Substitutions in a minibinder against a Bacillus thuringiensis helix-turn-helix protein

The target is a helix-turn-helix domain-containing protein from Bacillus thuringiensis, and the sequence used may represent just one domain. Its site is a largely helical surface with a few loop residues, mixing nonpolar, polar and charged side chains.

Target sequence: MNIYEKSHKLSDSEFKRLIGVQRDTFEEMLQILRKAYAYIHQSRGRKSKLLIEEMLFVTLKYLRQYPTMKELAFEYNVAESTIHRTITWVEDILIRSRKFTLPSRKALVQSNSSIEYV

The starting design is a 71-residue minibinder that meets this surface mainly through helices 1 and 3.

Starting sequence: DEEERRRVDIMRDTIRREAPGNRDMVDRFEDAYDDFMRAVDDGDPDLVRKYREAVGFYYLEFLDWYFQNRQ

Modelled complex:
């Protein structure tokens, strides 16, 4: 059972304590990342070695607890460079967008439009 | 660690840009930010880790606020 499936066994308070954000916030972030990933792979061939939910868990853990990237690479059984690229990508989509070009939660639910990046 | 200083600077800039009217949230993050930068300048690895965890905690509190309030 992967870490995302395990997280469904947590209460909402346990989830917040372990992950650092509310479950609803995590799910909104995940939806945004899934849309961004689908858009990118519609146009490009590269696939991540991590599931998108794993990419988000890795990034939130790094932001909150600052483990080494080597520790994360060992935990997720991927190369350290994969961890670095993952964190960078998630941050670019969720955090570093200057205009927050990602649509609101309501817009994402009502529309399947792709999200553009710069 | 210059990469981590830059990453934390980006966090501060993001909070200032997106939550300017939430003075309590900005102040709490910036207190942790100041402690982190002081620890880095002093070269105290235990305090660097401690205050980086505080920075991370308040940044994730900001992310919760941001995604719940941008609807």
């Amino acid at each position: 059972m992967n870490i995302y499936e395990k997280s469904h066994k947590l209460s909402d308070s346990e989830f917040k304590r372990l992950i650092g954000v509310q479950r609803d916030t995590f799910e909104e972030m995940l939806q945004i990342l899934r849309k961004a990933y689908a858009y990118i792979h519609q146009s490009r061939g590269r696939k991540s070695k991590l599931l998108i939910e794993e990419m988000l868990f890795v990034t939130l853990k790094y932001l909150r607890q600052y483990p080494t990237m080597k520790e994360l690479a060992f935990e997720y059984n991927v190369a350290e460079s994969t961890i670095h690229r993952t964190i960078t990508w998630v941050e670019d989509i969720l955090i570093r967008s200057r205009k927050f070009t990602l649509p609101s939660r309501k817009a994402l639910v009502q529309s399947n439009s792709s999200i553009e990046y710069v | 660690d210059e990469e981590e200083r830059r990453r934390v600077d980006i966090m501060r800039d993001t909070i200032r840009r997106e939550a300017p009217g939430n003075r309590d949230m900005v102040d709490r993050f910036e207190d942790a930010y100041d402690d982190f930068m002081r620890a880095v300048d002093d070269g105290d690895p235990d305090l660097v880790r401690k205050y980086r965890e505080a920075v991370g905690f308040y940044y994730l509190e900001f992310l919760d606020w941001y995604f719940q309030n941008r609807q």

All structures and binding effects here are computed rather than measured, and may be mistaken. Each trial makes substitutions in the working design, the best binder so far, and is compared with it.

1. The substitution p.Asp64Leu, in helix 3, is predicted to diminish binding greatly. The binder's Asp64 forms a salt bridge with target Lys16, hydrogen bonds to Thr25 and the Gln22 backbone, and rests against Val21 and Gln22. With leucine, the model cannot place the binder reliably. Leucine is of similar size but has neither charge nor hydrogen-bonding groups, which probably leaves the target's polar groups without a partner. Aspartate stays.

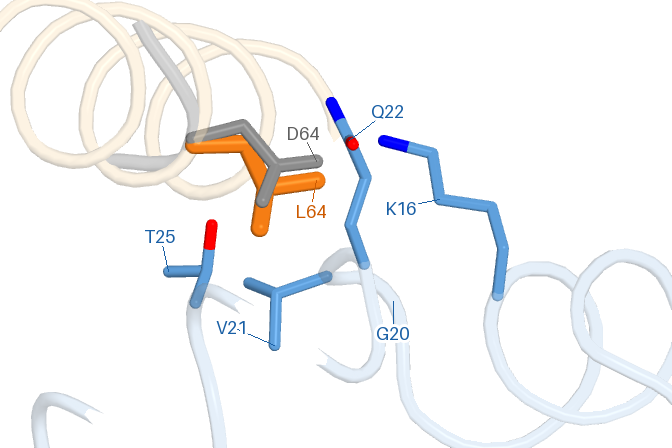
The p.Asp64Leu variant laid onto the earlier pose near target Lys16, Gln22 and Thr25, with the old side chain gray, the new one orange and target residues blue. In every panel, a dashed line is a polar contact in that particular model; some don't hold up in repeat predictions, and the text doesn't count them.

2. With p.Glu53Lys, also in helix 3, predicted binding is improved. The glutamate only grazes target Arg64 and Gln65, whereas the lysine lies against Gln65. Its longer, flexible chain may reach that surface more easily; simple charge attraction is an unlikely explanation, since the nearby arginine is also positive. Lys53 enters the working design.

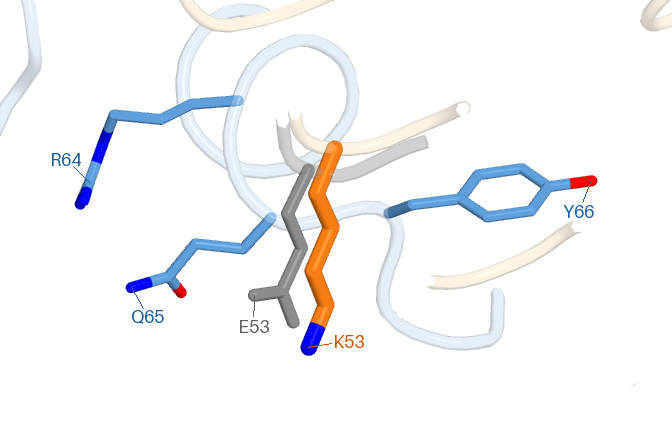
The p.Glu53Lys substitution beside target Arg64, Gln65 and Tyr66.

3. A binder carrying p.Asp64Trp is far less likely to bind, by the model. No dependable pose emerges to replace the one in which aspartate engages target Lys16, Gln22 and Thr25. Tryptophan offers much more surface than leucine, yet it too lacks a carboxylate. The two results suggest that this spot needs a charged hydrogen-bond acceptor more than nonpolar bulk, and Asp64 is retained.

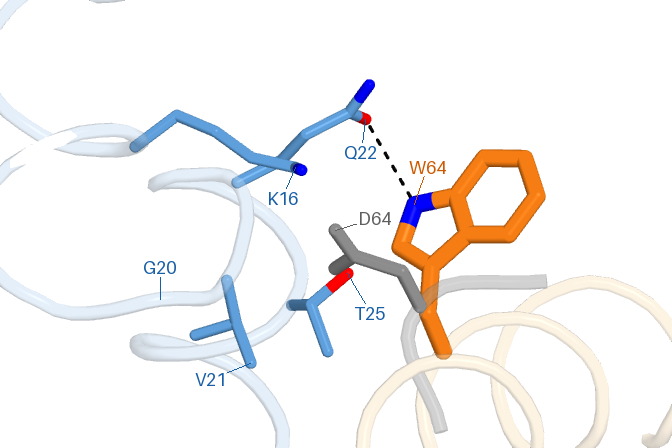
The p.Asp64Trp substitution with target Lys16, Val21, Gln22 and Thr25.

4. On making p.Glu4Ile in helix 1, the modelled interaction gets weaker. Glutamate hydrogen bonds to target Tyr62 and lies against both Tyr62 and Tyr66; isoleucine keeps only the Tyr66 contact. The binder's Glu3 also loses its hydrogen bond to target His84, and Lys53 its contact with Gln65. A tyrosine has a hydroxyl as well as a ring, and glutamate seems better able to serve both. The substitution is dropped.

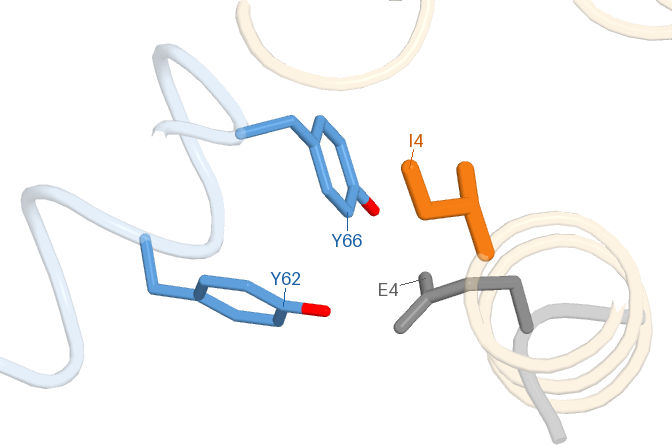
The p.Glu4Ile substitution next to target Tyr62 and Tyr66.

5. Predicted binding is reduced by p.Arg7Ser, in helix 1. Arginine lies along target Glu91 and forms a salt bridge with it, while the short serine makes no lasting contact. The binder's Glu3 loses its bond to target His84, and Glu4 its packing on Tyr62. Arginine's reach and charge apparently outweigh any repulsion from the nearby target Arg96, and it remains.

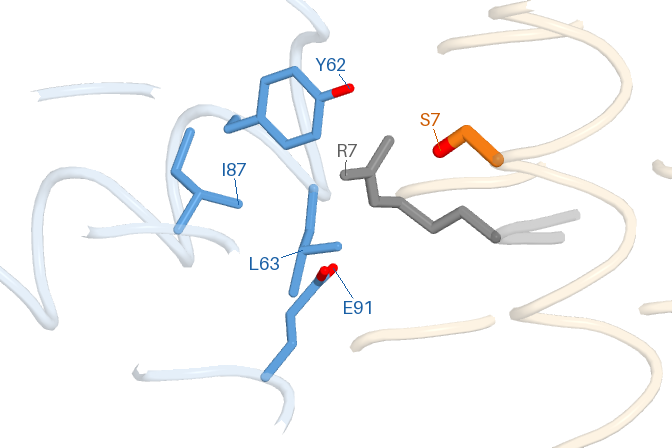
The p.Arg7Ser substitution with target Tyr62, Leu63, Ile87 and Glu91.

6. The substitution p.Arg49Val, in helix 3, leaves predicted binding essentially unchanged. Arginine donates a hydrogen bond to the backbone of target Tyr66, and valine has no persistent partner. That bond evidently adds little, perhaps because water can satisfy the same groups. With nothing gained, the working design keeps Arg49.

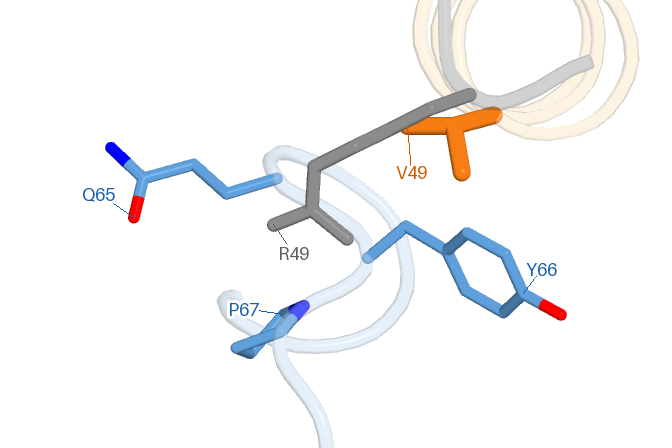
The p.Arg49Val substitution near target Gln65, Tyr66 and Pro67.

7. With p.Arg17Phe in helix 1, the binder is about as likely to bind, by the model. Arginine sits close to the like charge of target Arg98; phenylalanine removes that pairing and settles against target Leu102. Both changes look favorable, so the contacts do not explain the flat result. Phenylalanine is not adopted.

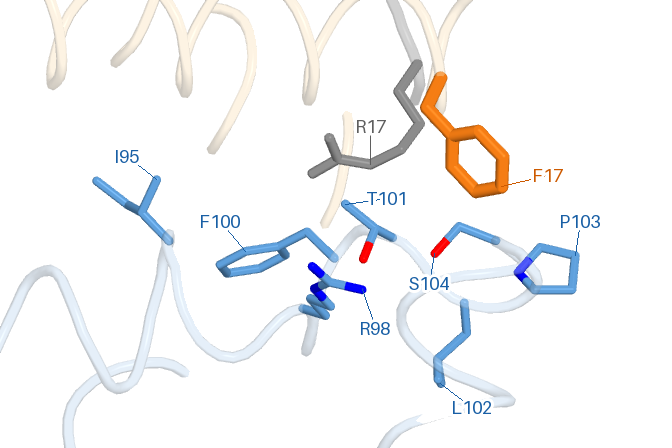
The p.Arg17Phe substitution near target Ile95, Arg98 and Leu102.

8. The substitution p.Tyr58Phe, in helix 3, is predicted to boost binding. Neither ring makes sustained contact with the target, although the binder's Arg52 now packs against target Leu63. The effect is presumably indirect: removing the hydroxyl may help the binder's own helices settle together, but the contacts cannot establish this. Phe58 is carried forward.

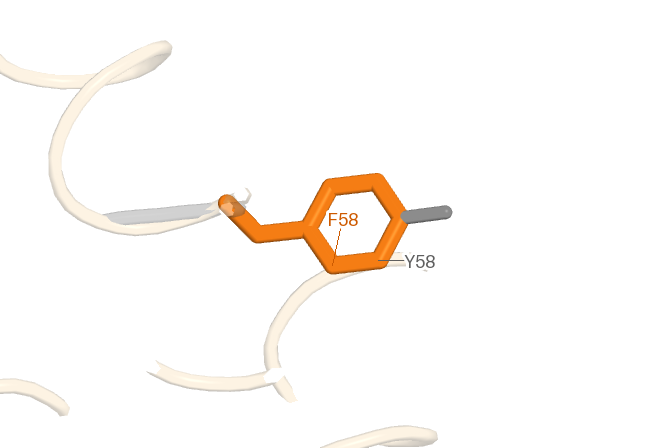
The p.Tyr58Phe substitution, with no target residue close enough to be drawn.

9. Under p.Glu4Lys/p.Phe62Val/p.Arg70Lys, the modelled interaction gets much weaker. The pose shifts, and lysine at position 4 touches target Tyr66 but loses Tyr62, as isoleucine did. Position 62, in helix 3, has no steady hold on the target with either side chain, though shrinking it could disturb the binder's fold. Lys70, in the terminal loop, preserves the salt bridge to target Glu28.

Elsewhere, contacts with target His84 and Glu91 are lost, and the binder's Arg52 leaves Leu63. New hydrogen bonds to target Gln22 and Thr25, and a contact from the binder's Met11 to Leu63, do not compensate. No single substitution can be blamed, and none is kept.

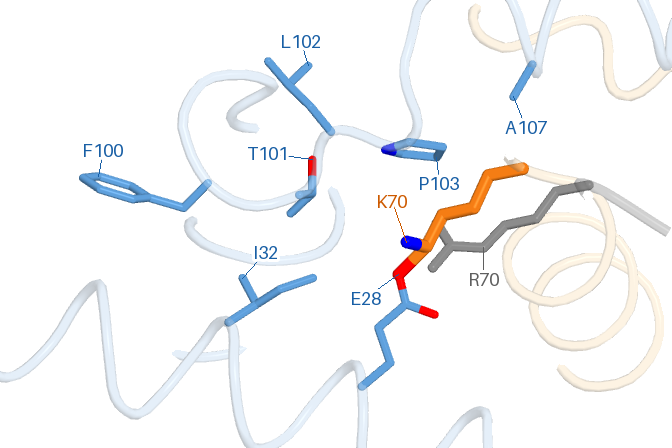
The p.Arg70Lys substitution near target Glu28, Ile32 and Thr101.

10. Predicted binding stays about level with p.Thr14Phe, in helix 1. Threonine scarcely reaches target Ile95, whereas phenylalanine packs against it. The binder's Tyr59 also gains contact with target Leu63, and Gln68 a hydrogen bond to Thr25. An aromatic ring suits a nonpolar neighbor, but these additions bring no clear benefit, and the working design stands.

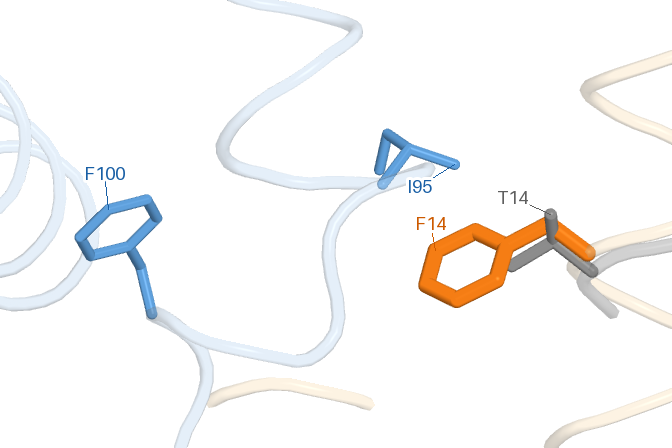
The p.Thr14Phe substitution with target Ile95 and Phe100.

11. The combination p.Asp9Asn/p.Thr14Phe/p.Gln68Gly makes the binder more likely to bind, by the model. Position 9, in helix 1, loses a negative charge and remains out of steady contact. Phe14 now covers target Leu94 as well as Ile95. Near the end of helix 3, Gly68 gives up glutamine's hydrogen bond to target Gln22 and merely brushes Thr25.

The binder's Arg17 gains a hydrogen bond to the target's Ile95 backbone, Tyr59 meets Leu63, and Asp64 packs against Thr25. Meanwhile its Arg7 leaves target Tyr62, and Arg52 leaves Leu63. Since Phe14 alone made little difference, the gain seems to need at least one of its companions, possibly through a small reseating of the helices. All three join the working design.

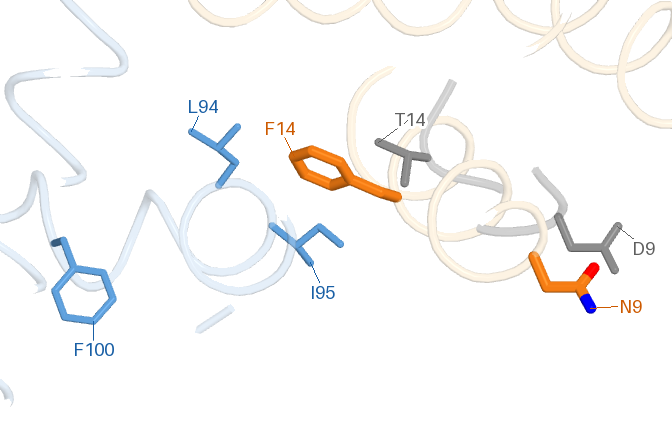
The p.Thr14Phe and p.Asp9Asn substitutions, with target Leu94, Ile95 and Phe100.

12. Predicted binding is sharply reduced by p.Glu18Gln/p.Glu61Asp/p.Phe67Ile. In helix 1, neutral Gln18 loses the salt bridge to target Arg98. In helix 3, Asp61 maintains the one to target Lys16. Phe67 spans target Glu28, Met29, Ile32, Leu94 and Ser97, but the smaller isoleucine reaches only Thr25 and Glu28.

The pose moves, and the gains of trial 11 at target Leu94, Thr25 and the Ile95 backbone disappear, while contacts form at Tyr62, Leu63 and Arg96. The missing ring and missing charge are both plausible causes, but this trial cannot separate them. The set is discarded.

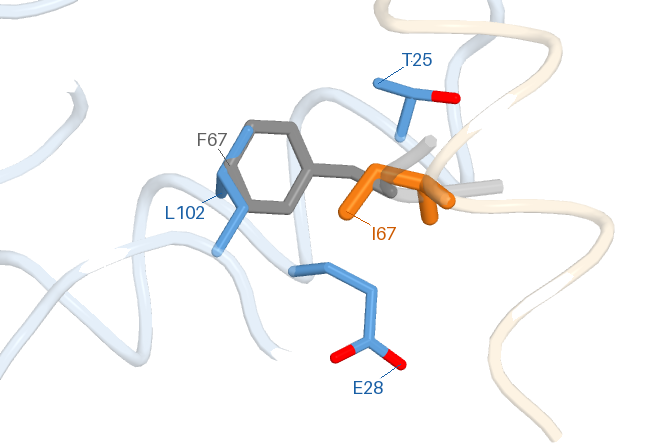
The p.Phe67Ile substitution near target Thr25, Glu28 and Leu102, with the old binder laid onto the new pose.

13. After p.Glu3Asp in helix 1, the modelled interaction is much the same. Both acids hydrogen bond to target His84, although only the longer glutamate also packs against it. That extra packing appears dispensable when the carboxylate can still reach. Glu3 stays.

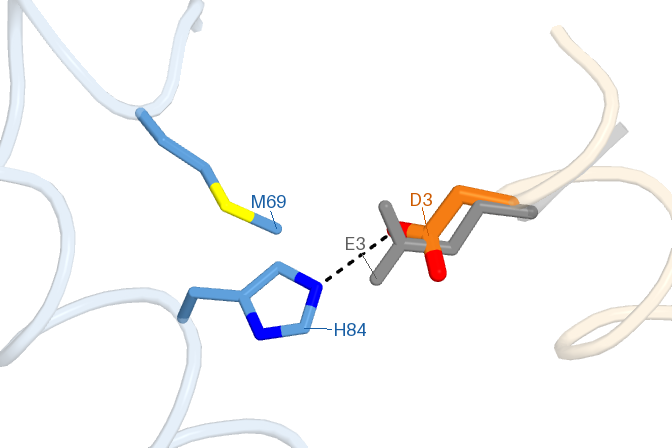
The p.Glu3Asp substitution beside target Met69 and His84.

14. The loop substitution p.Arg70Ala is predicted to have little effect on binding. Arginine forms a salt bridge with target Glu28, hydrogen bonds to Ser97 and Thr101, and rests on Glu28 and Thr101. Alanine does none of this, though the binder's Met11 gains contact with target Leu63. Ordering a flexible terminal arginine may cost about as much as its contacts return. Arg70 is left in place.

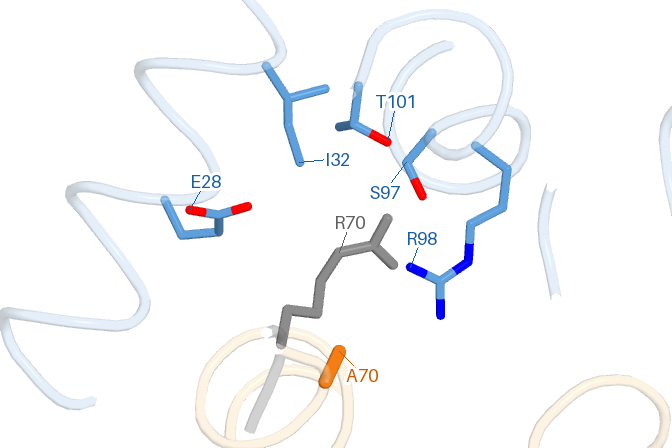
The p.Arg70Ala substitution with target Glu28, Ser97 and Thr101.

15. Together, p.Arg7Gln/p.Arg52Met/p.Leu60Ile are predicted to diminish binding severely. Gln7 trades the salt bridge with target Glu91 for a hydrogen bond, loses the bond to Thr88, and lies against Tyr62, Leu63 and Tyr66. In helix 3, Met52 touches target Tyr66 as arginine did. Ile60 keeps target Arg64 but exchanges Val21 and Leu63 for Gly20.

The binder's Glu4 also loses target Tyr62 and Glu3 its packing on His84, while Met11 and Leu63 find nonpolar partners. Losing the charge at position 7 fits the result with serine, but the other substitutions may contribute. None is retained.

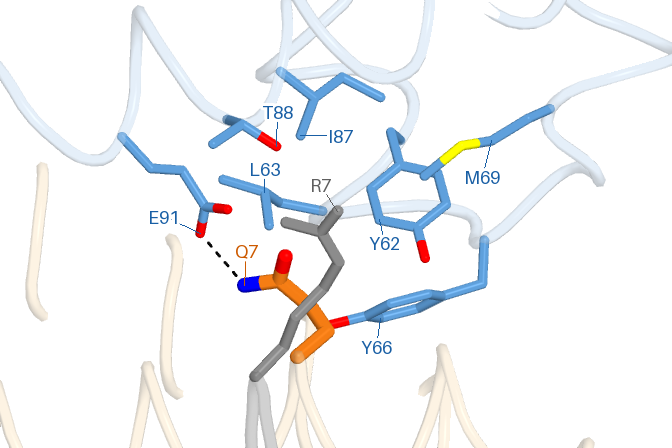
The p.Arg7Gln substitution among target Tyr62, Leu63, Tyr66, Thr88 and Glu91.

16. With p.Glu18Phe in helix 1, the modelled interaction gets weaker. Glutamate's salt bridge to target Arg98 is lost, and phenylalanine finds no stable contact in its place. The neighboring Arg17 of the binder also loses its bond to the target's Ile95 backbone. Both losses accompanied Gln18 in trial 12, suggesting that an acid here helps hold this end of the helix. Glu18 remains.

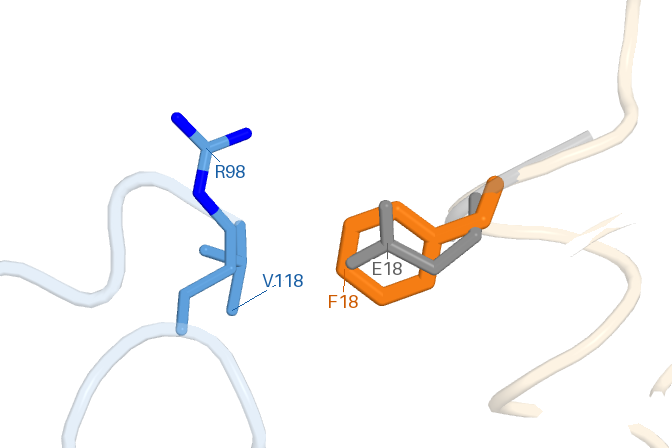
The p.Glu18Phe substitution with target Arg98 and Val118.

The best design overall comes from trial 11 and carries p.Asp9Asn/p.Thr14Phe/p.Glu53Lys/p.Tyr58Phe/p.Gln68Gly. Its predicted binding is greatly improved over the start, and its interface is modelled with confidence.

Final sequence: DEEERRRVNIMRDFIRREAPGNRDMVDRFEDAYDDFMRAVDDGDPDLVRKYRKAVGFFYLEFLDWYFGNRQ

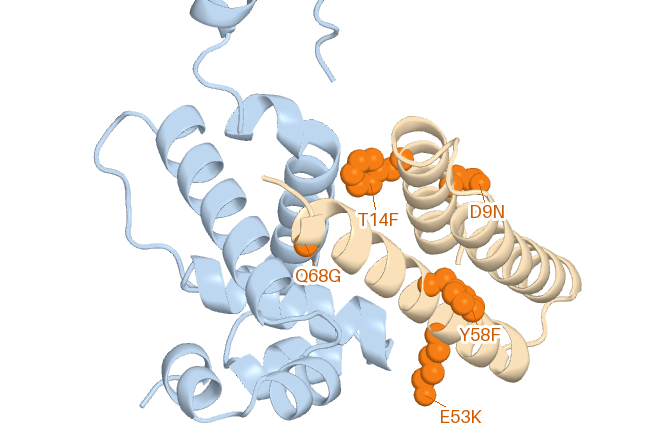
The final complex, with the target pale blue, the binder pale orange and side chains that differ from the start as orange spheres.

The predictions favor a binder that answers this target's polar groups with matching side chains. The clearest need is aspartate at binder position 64, facing target Lys16, Gln22 and Thr25. Along helix 1, they favor Glu4 for target Tyr62, Arg7 for Glu91 and Glu18 for Arg98, with either acid at position 3 for His84. In helix 3, Lys53 is preferred beside target Gln65, as is Phe58 away from the interface.

Nonpolar contact comes from the binder's Phe67 on target Met29, Ile32 and Leu94, Leu60 on Val21 and Leu63, and Phe14 on Leu94 and Ile95. Support for these is less direct: Phe67 and Leu60 were replaced only in combinations, and Phe14 featured in a gain only alongside Asn9 and Gly68. Positions 17, 49 and 70 tolerate the nonpolar replacements tried. What the predictions chiefly discourage is removing the charged groups at positions 4, 7, 18 and 64, above all by putting a hydrophobic side chain in place of Asp64.